# Nanobody substitutions against an ABM domain-containing protein

The starting design is a 122-residue nanobody that rests its CDR1 and CDR3 loops against helices and strands of an ABM domain-containing protein from Actinomycetes.

Target sequence: MSAENTKKPVIAITRFKAKPEDSEEVKDRHATLASTVRSAVPGLEEARLGRTEDGTWVGVWRWDSQESLRKAQELAHSLPEAEKAFALASDVTGDTLELLQES

Starting design: QLQLVESGGGLVQPGGSLRLSCEASGFIAFITAMGWYRQAPGKQRELVAFISKGGSTDYADSVKGRFTISRDNAKNTVYLQMNSLRPEDTAIYYCATKLRPAFGGQPPYIYWGKGTPVTVSS

A model of the two together, with the target as the first chain:
Amino acid sequence: MSAENTKKPVIAITRFKAKPEDSEEVKDRHATLASTVRSAVPGLEEARLGRTEDGTWVGVWRWDSQESLRKAQELAHSLPEAEKAFALASDVTGDTLELLQES
Amino acid sequence: QLQLVESGGGLVQPGGSLRLSCEASGFIAFITAMGWYRQAPGKQRELVAFISKGGSTDYADSVKGRFTISRDNAKNTVYLQMNSLRPEDTAIYYCATKLRPAFGGQPPYIYWGKGTPVTVSS
Repeated sequence: MSAENTKKPVIAITRFKAKPEDSEEVKDRHATLASTVRSAVPGLEEARLGRTEDGTWVGVWRWDSQESLRKAQELAHSLPEAEKAFALASDVTGDTLELLQES
Repeated sequence: QLQLVESGGGLVQPGGSLRLSCEASGFIAFITAMGWYRQAPGKQRELVAFISKGGSTDYADSVKGRFTISRDNAKNTVYLQMNSLRPEDTAIYYCATKLRPAFGGQPPYIYWGKGTPVTVSS
């Protein structure tokens, strides 16, 4: 059994504010960014975007490994799609979760 | 994409002055601090000065009182005023930015300019 096949999935959480009038554009740019990143970094497994009751946007992106996430983080600041997506955002924060269990 | 454009380096006599500038473009919302590192041949890159988005400054002991870092928020530009220059200040000076990650909550990344050489020599 090869050790290189034992990857641990991670979830990257990104939270931000955006103007209400930009909501459709936020969704469109998120979709474009996810498509670009998935093509460039095959380890991106899911890219979900939601919003809390108070209007905070939350991106929840599942990665097959920490390595895939790090590659995407290094790439992102050179992607026009990332710059465009985050140009609409303010108060950006984030967190990274090791995925320990799914049911 | 993030770009850093440095200027202001050159050759100067001991006791002289230079003013470096670095303009950042792209991903401005992720920048938490900007500043300068320097590297002399055969040595490790070392901190010179940094200024946070909120205005807090940090200086290497070797430059305190001689160098002043400042920022122009409207232009996303930082300046390093270098006075009373000494031969040991000779180095390549790199503009540096600290950016929070685009995804997740990893530590800030440091992005580097191409560097601008400063030579202090009689």

Numbering runs sequentially along each chain and follows no antibody scheme. In CDR1, F27 lies against target H77, A82 and E83, and F30 against target F86 and V92. In CDR3, F103 sits among target L33, W61, A72, Q73 and A76, while the G105 backbone hydrogen-bonds to target T96. All structures and outcomes here are computed, and none has been tested experimentally. Each candidate is made from, and compared with, the parent sequence, meaning the best design so far.

1. Is G26L/F30I/G105Y predicted to bind at least as well as the starting design? No, it falls far short. Originally G26 grazes target E83, F30 covers target F86 and V92, and G105 bonds to target T96. The candidate cannot be placed reliably, so no single substitution can be blamed.

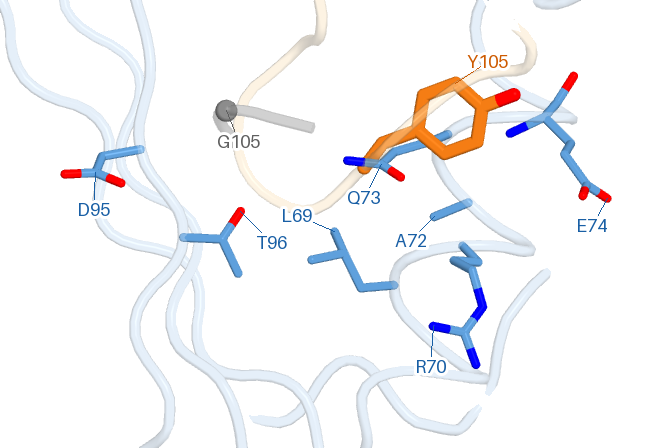
G105Y laid onto the earlier pose near target Q73, D95 and T96, with the old side chain gray, the new one orange and target residues blue. Dashes in these pictures mark polar contacts in a single prediction; some don't hold up in repeat predictions, and the text doesn't count them.

2. Does F30L/G105S make a weaker binder in the model? No, a far stronger one, which becomes the parent sequence. L30 keeps target F86 but lets go of V92. S105 retains the backbone bond to target T96, adds a side-chain bond to that residue's backbone and touches target D95. Binder F27 and A29 also reach target F86. The small hydroxyl plausibly helps fasten the loop to the strand, though neither substitution is tested alone.

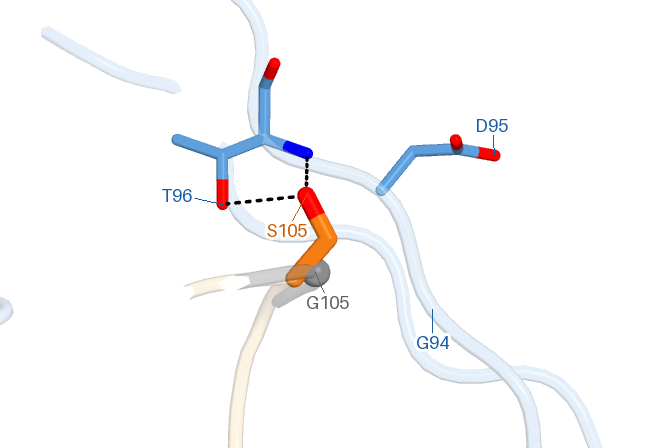
G105S beside target G94, D95 and T96.

3. Would Q106L/Y109T be a gain or a loss for predicted binding? A large loss. In the parent sequence, Q106 only brushes target Q66, Q73 and T96, while Y109 leans on target H77. No dependable arrangement emerges for the candidate, leaving the cause open.

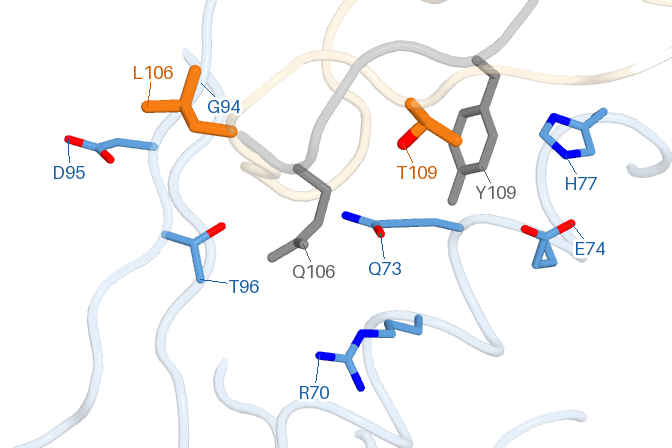
Q106L/Y109T near target Q73, H77 and T96.

4. With R100H, would the modelled complex be more or less stable? Less stable. Both side chains lie against target V92 and T93, but only arginine hydrogen-bonds to the V92 backbone. The shorter histidine probably lacks the reach.

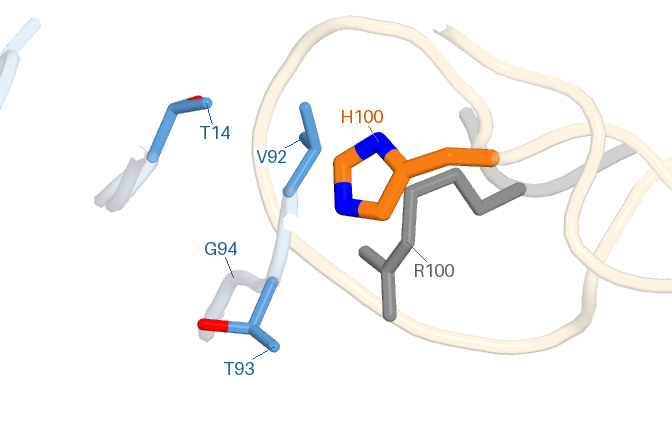
R100H beside target V92, T93 and G94.

5. Is A29S/A102V expected to reinforce the interaction? No, it likely undermines it. S29 trades packing against target F86 for a bond to its backbone. V102 adds contact with target A76 and A82 but loses alanine's backbone bond to target T14, and binder F27 loses its target F86 contact and E83 bond. Valine may be crowding F27, although serine could share the blame.

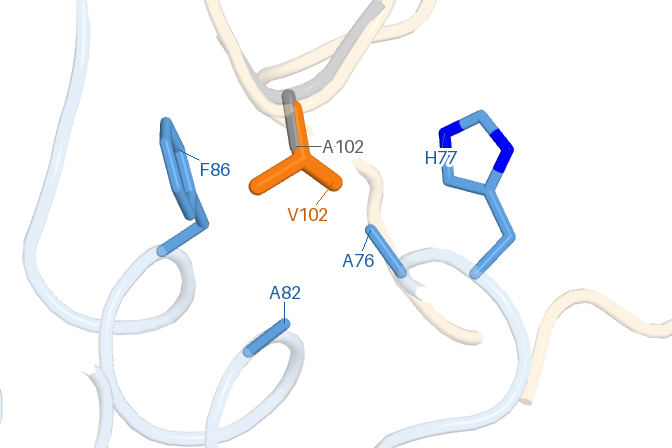
A102V among target A76, H77, A82 and F86.

6. Which way does predicted binding move with F27M/A102S/F103W? Sharply downward. The parent's F27 and A102 both touch target F86, and F103 occupies the hydrophobic pocket around target L33 and W61. Tryptophan may be too large there, but with several substitutions and no trustworthy structure, that is a guess.

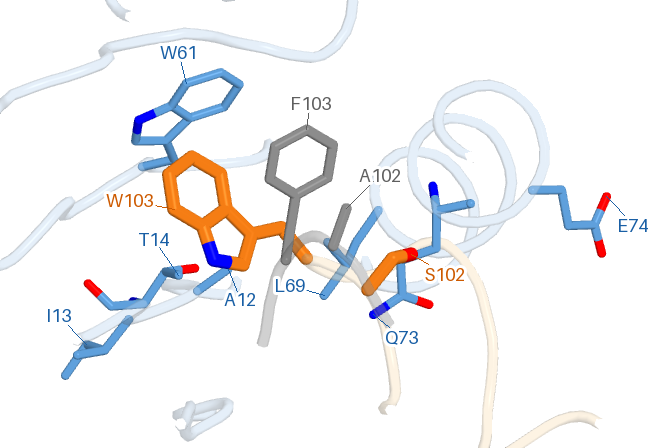
F103W and A102S laid onto the earlier pose near target T14, W61 and Q73.

7. Does G104E at least match the parent sequence in computed binding? No, it falls far below. G104 skims the target strands at A12 to T14 and G94 to T96, whereas the glutamate candidate finds no convincing fit. This spot may have little room for a side chain, or need glycine's backbone flexibility.

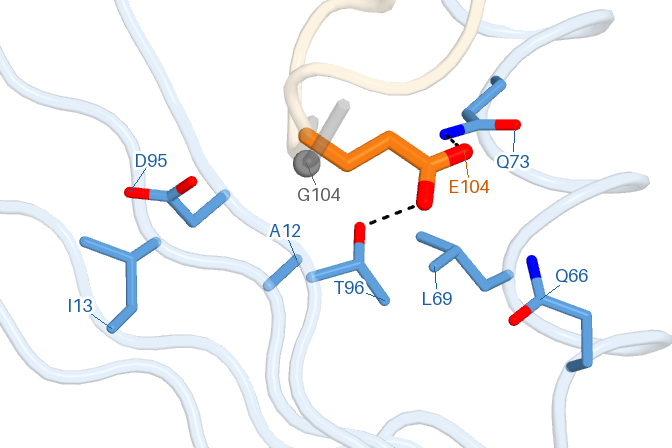
G104E near target A12, I13, L69 and D95.

8. Is A102I/S105D/Q106G predicted to weaken binding? No, it strengthens it, and all three substitutions carry forward. I102 gains target A76 and H77 but loses the backbone bond to target T14, which binder G104 now makes. D105 keeps the backbone bond to target T96 and lies against target G94 and D95, despite the latter's like charge. G106 has no lasting contact, where glutamine had faint ones. This comparison alone cannot divide the credit.

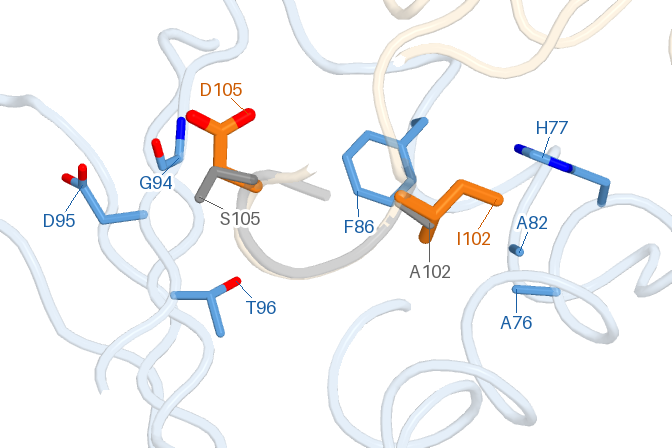
S105D and A102I with target A76, H77, F86, D95 and T96.

9. Is the reversion I102A a gain or a loss for modelled binding? A gain, and it joins the parent sequence. Alanine gives up target A76 and H77 and keeps F86. Binder F27 and A29 regain target F86, and F27 recovers its backbone bond to target E83. A small residue at 102 seems to let CDR1 settle, and the previous improvement evidently comes from S105D/Q106G.

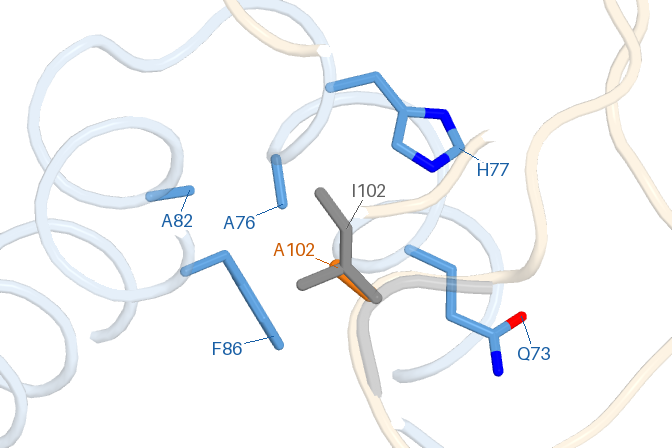
I102A among target A76, H77, A82 and F86.

10. Would F27D/R100G make the computed complex more or less stable? Far less stable. F27 spreads across target H77, A82, E83 and F86, whereas D27 loses that packing and brings a negative charge close to E83. G100 gives up arginine's hold on target V92 and T93. Either loss could be costly.

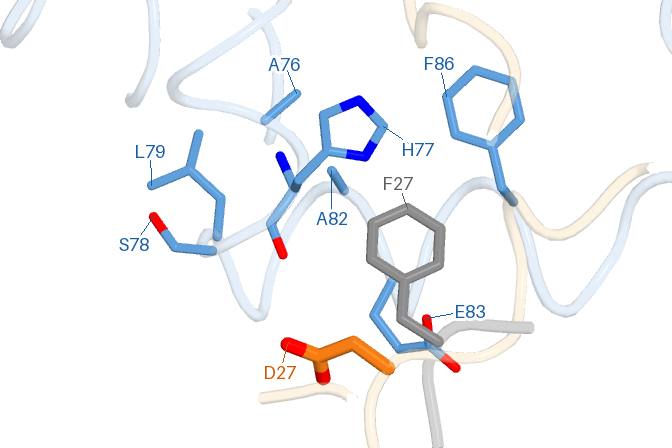
F27D beside target H77, A82, E83 and F86.

11. Is P101S/D105P predicted to reinforce the interaction? No, it greatly undermines it. S101 still touches target Q73, as proline did. P105 stays against the strand but loses the backbone bond to target T96. Proline has no amide hydrogen to donate, which may explain the result, though S101 could also loosen the loop.

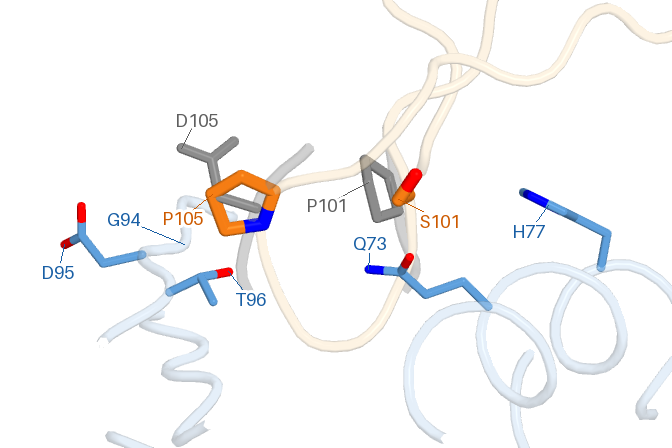
D105P and P101S near target Q73, D95 and T96.

12. In which direction does D105T shift expected binding? Steeply downward. D105 makes backbone bonds to target Q73 and T96, while the threonine candidate has no reliable placement. Since glycine, serine and aspartate are all accommodated, threonine's branching next to the backbone may disturb the loop's shape.

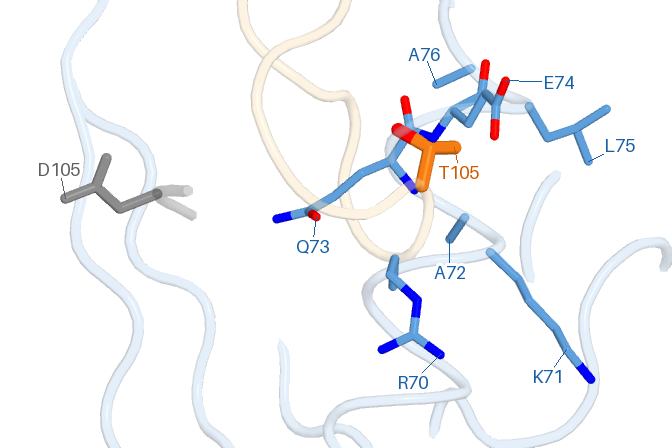
D105T laid onto the earlier pose near target R70, Q73 and E74.

13. Does F27T/G104H clear the bar set by the parent's predicted binding? No, it misses widely. T27 keeps target H77 and E83 and bonds to the H77 backbone, but lacks the ring's reach to A82 and F86. H104 meets target L69 and Q73 and loses glycine's bond to target T14. The new contacts apparently fail to replace the old.

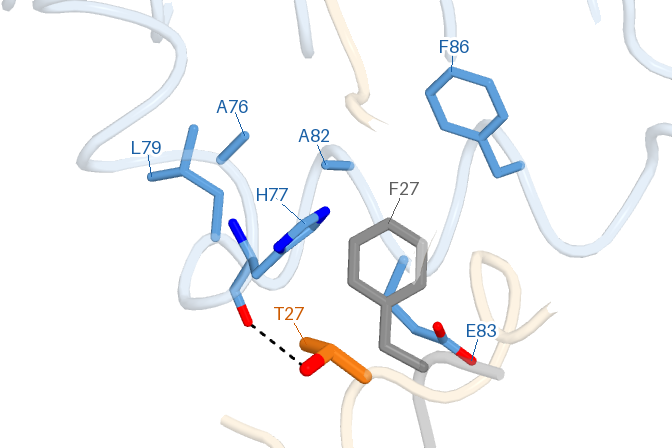
F27T near target H77, A82, E83 and F86.

14. Does L99Y give a weaker binder in the model? No, a roughly equivalent one, and the parent sequence keeps leucine. Both residues rest on target H77, so the ring and hydroxyl appear to add little.

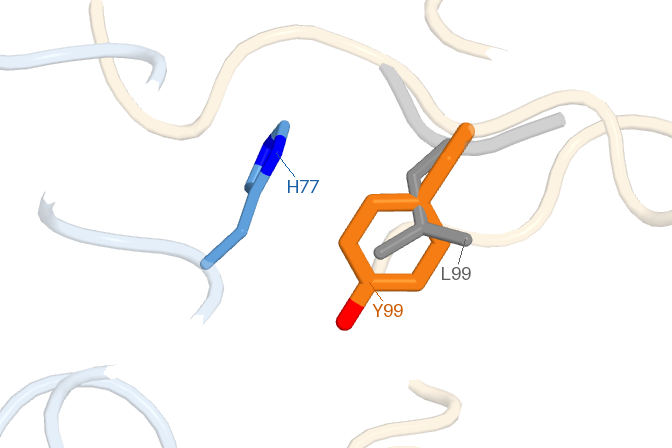
L99Y beside target H77.

15. Would F27V/P101N be a gain or a loss for computed binding? A loss. V27 holds target H77 and E83 but drops A82, F86 and the E83 backbone bond. N101 preserves proline's contact with target Q73. Hydrophobicity without size may be insufficient at 27, though removing the proline could also matter.

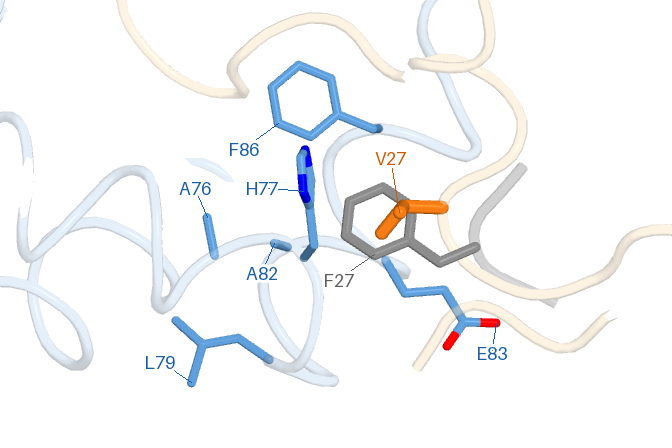
F27V near target H77, A82, E83 and F86.

16. With G104A, is the predicted complex more or less stable? Much less stable. Alanine touches target A12 and L69 but loses the backbone bond to target T14. Binder F103 takes over that bond while losing its target V37 contact and Q73 bond. Even a methyl group seems enough to displace the loop tip.

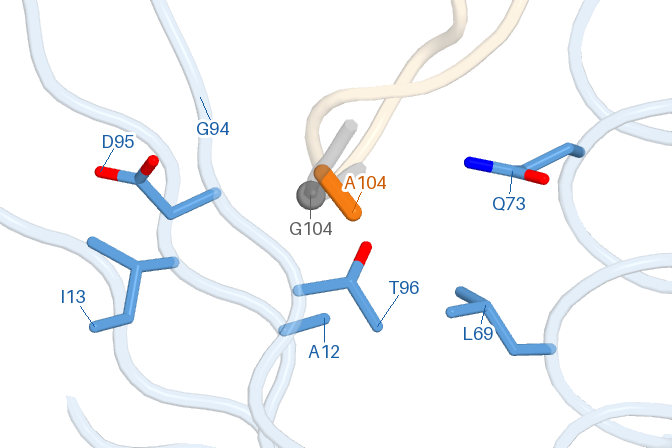
G104A among target A12, I13, L69 and Q73.

17. Is P101L/G104V expected to reinforce binding? No, it likely undermines it severely. The parent's P101 rests on target Q73 and G104 bonds to target T14, but the candidate's position is too uncertain to compare contacts. The result fits a need for glycine at 104 without isolating it.

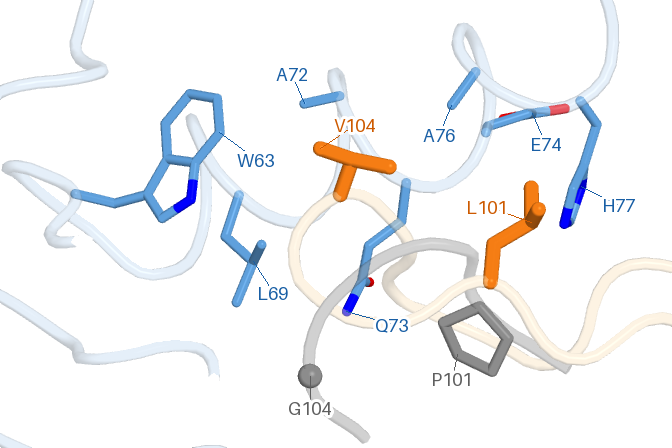
G104V and P101L laid onto the earlier pose near target L69, Q73 and H77.

18. Which way does modelled binding go with D58N/Y109K? Upward, and both substitutions carry forward. Binder position 58, in CDR2, has no persistent target contact before or after. Y109 lies against target Q73, E74 and H77, while K109 merely grazes H77. The contacts do not explain the gain. Both substitutions make the binder's net charge more positive, which might suit this acidic target.

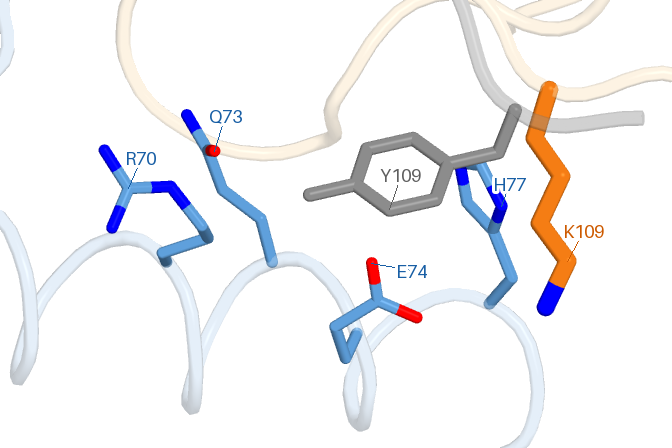
Y109K near target R70, Q73, E74 and H77.

19. Is F27Y/R100D/P101L predicted to bind at least as well as the parent sequence? No, it falls far short. Y27 hydrogen-bonds to the target backbone at A76, H77 and L79 but loses target F86 and the E83 bond. D100 leaves target V92 and T93, L101 still touches target Q73, and binder G104 loses its target T14 bond. The added polar contacts apparently cannot offset these losses.

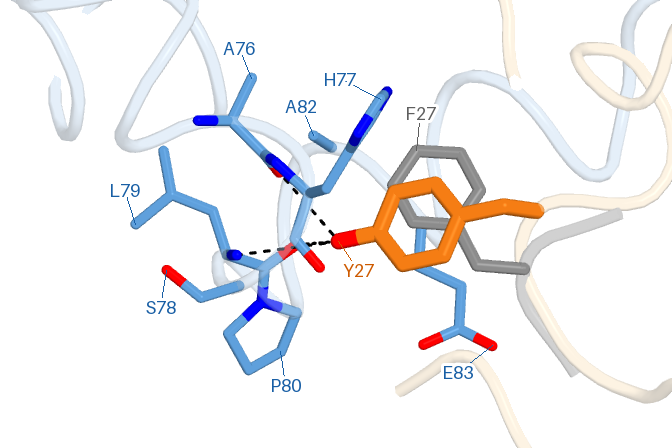
F27Y beside target A76, H77, L79 and E83.

The best design in the series is candidate 18, which carries F30L/D58N/G105D/Q106G/Y109K. Its predicted binding is far better than the starting design's, and its interface is modelled with confidence.

Final design: QLQLVESGGGLVQPGGSLRLSCEASGFIALITAMGWYRQAPGKQRELVAFISKGGSTNYADSVKGRFTISRDNAKNTVYLQMNSLRPEDTAIYYCATKLRPAFGDGPPKIYWGKGTPVTVSS

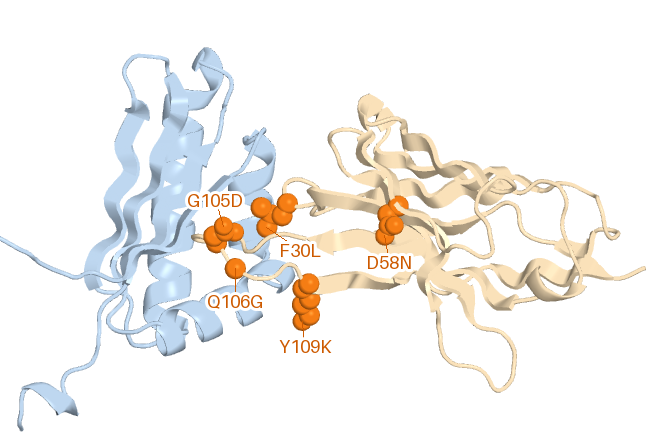
The whole final complex, with the target pale blue, the binder pale orange and side chains that differ from the start as orange spheres.

The predictions favor a binder with two phenylalanine anchors: F27 across target H77, A82, E83 and F86, and F103 in the pocket of target L33, V37, W61, A72 and A76. Neither is varied alone, so that reading rests on contacts and combined substitutions. Around them, the favored design has nonpolar A29 and L30 on target F86, a small alanine at 102, leucine or tyrosine at 99 against target H77, and a long arginine at 100 along target V92 and T93.

At the CDR3 tip, the predictions favor backbone hydrogen bonds to the target strands: glycine at 104 for target T14, and serine, or better still aspartate paired with G106, at 105 for target T96. N58 and K109 help as a pair. The models argue against any side chain at 104, threonine or proline at 105, bulk at 102, a shorter residue at 100, and small or acidic replacements for F27.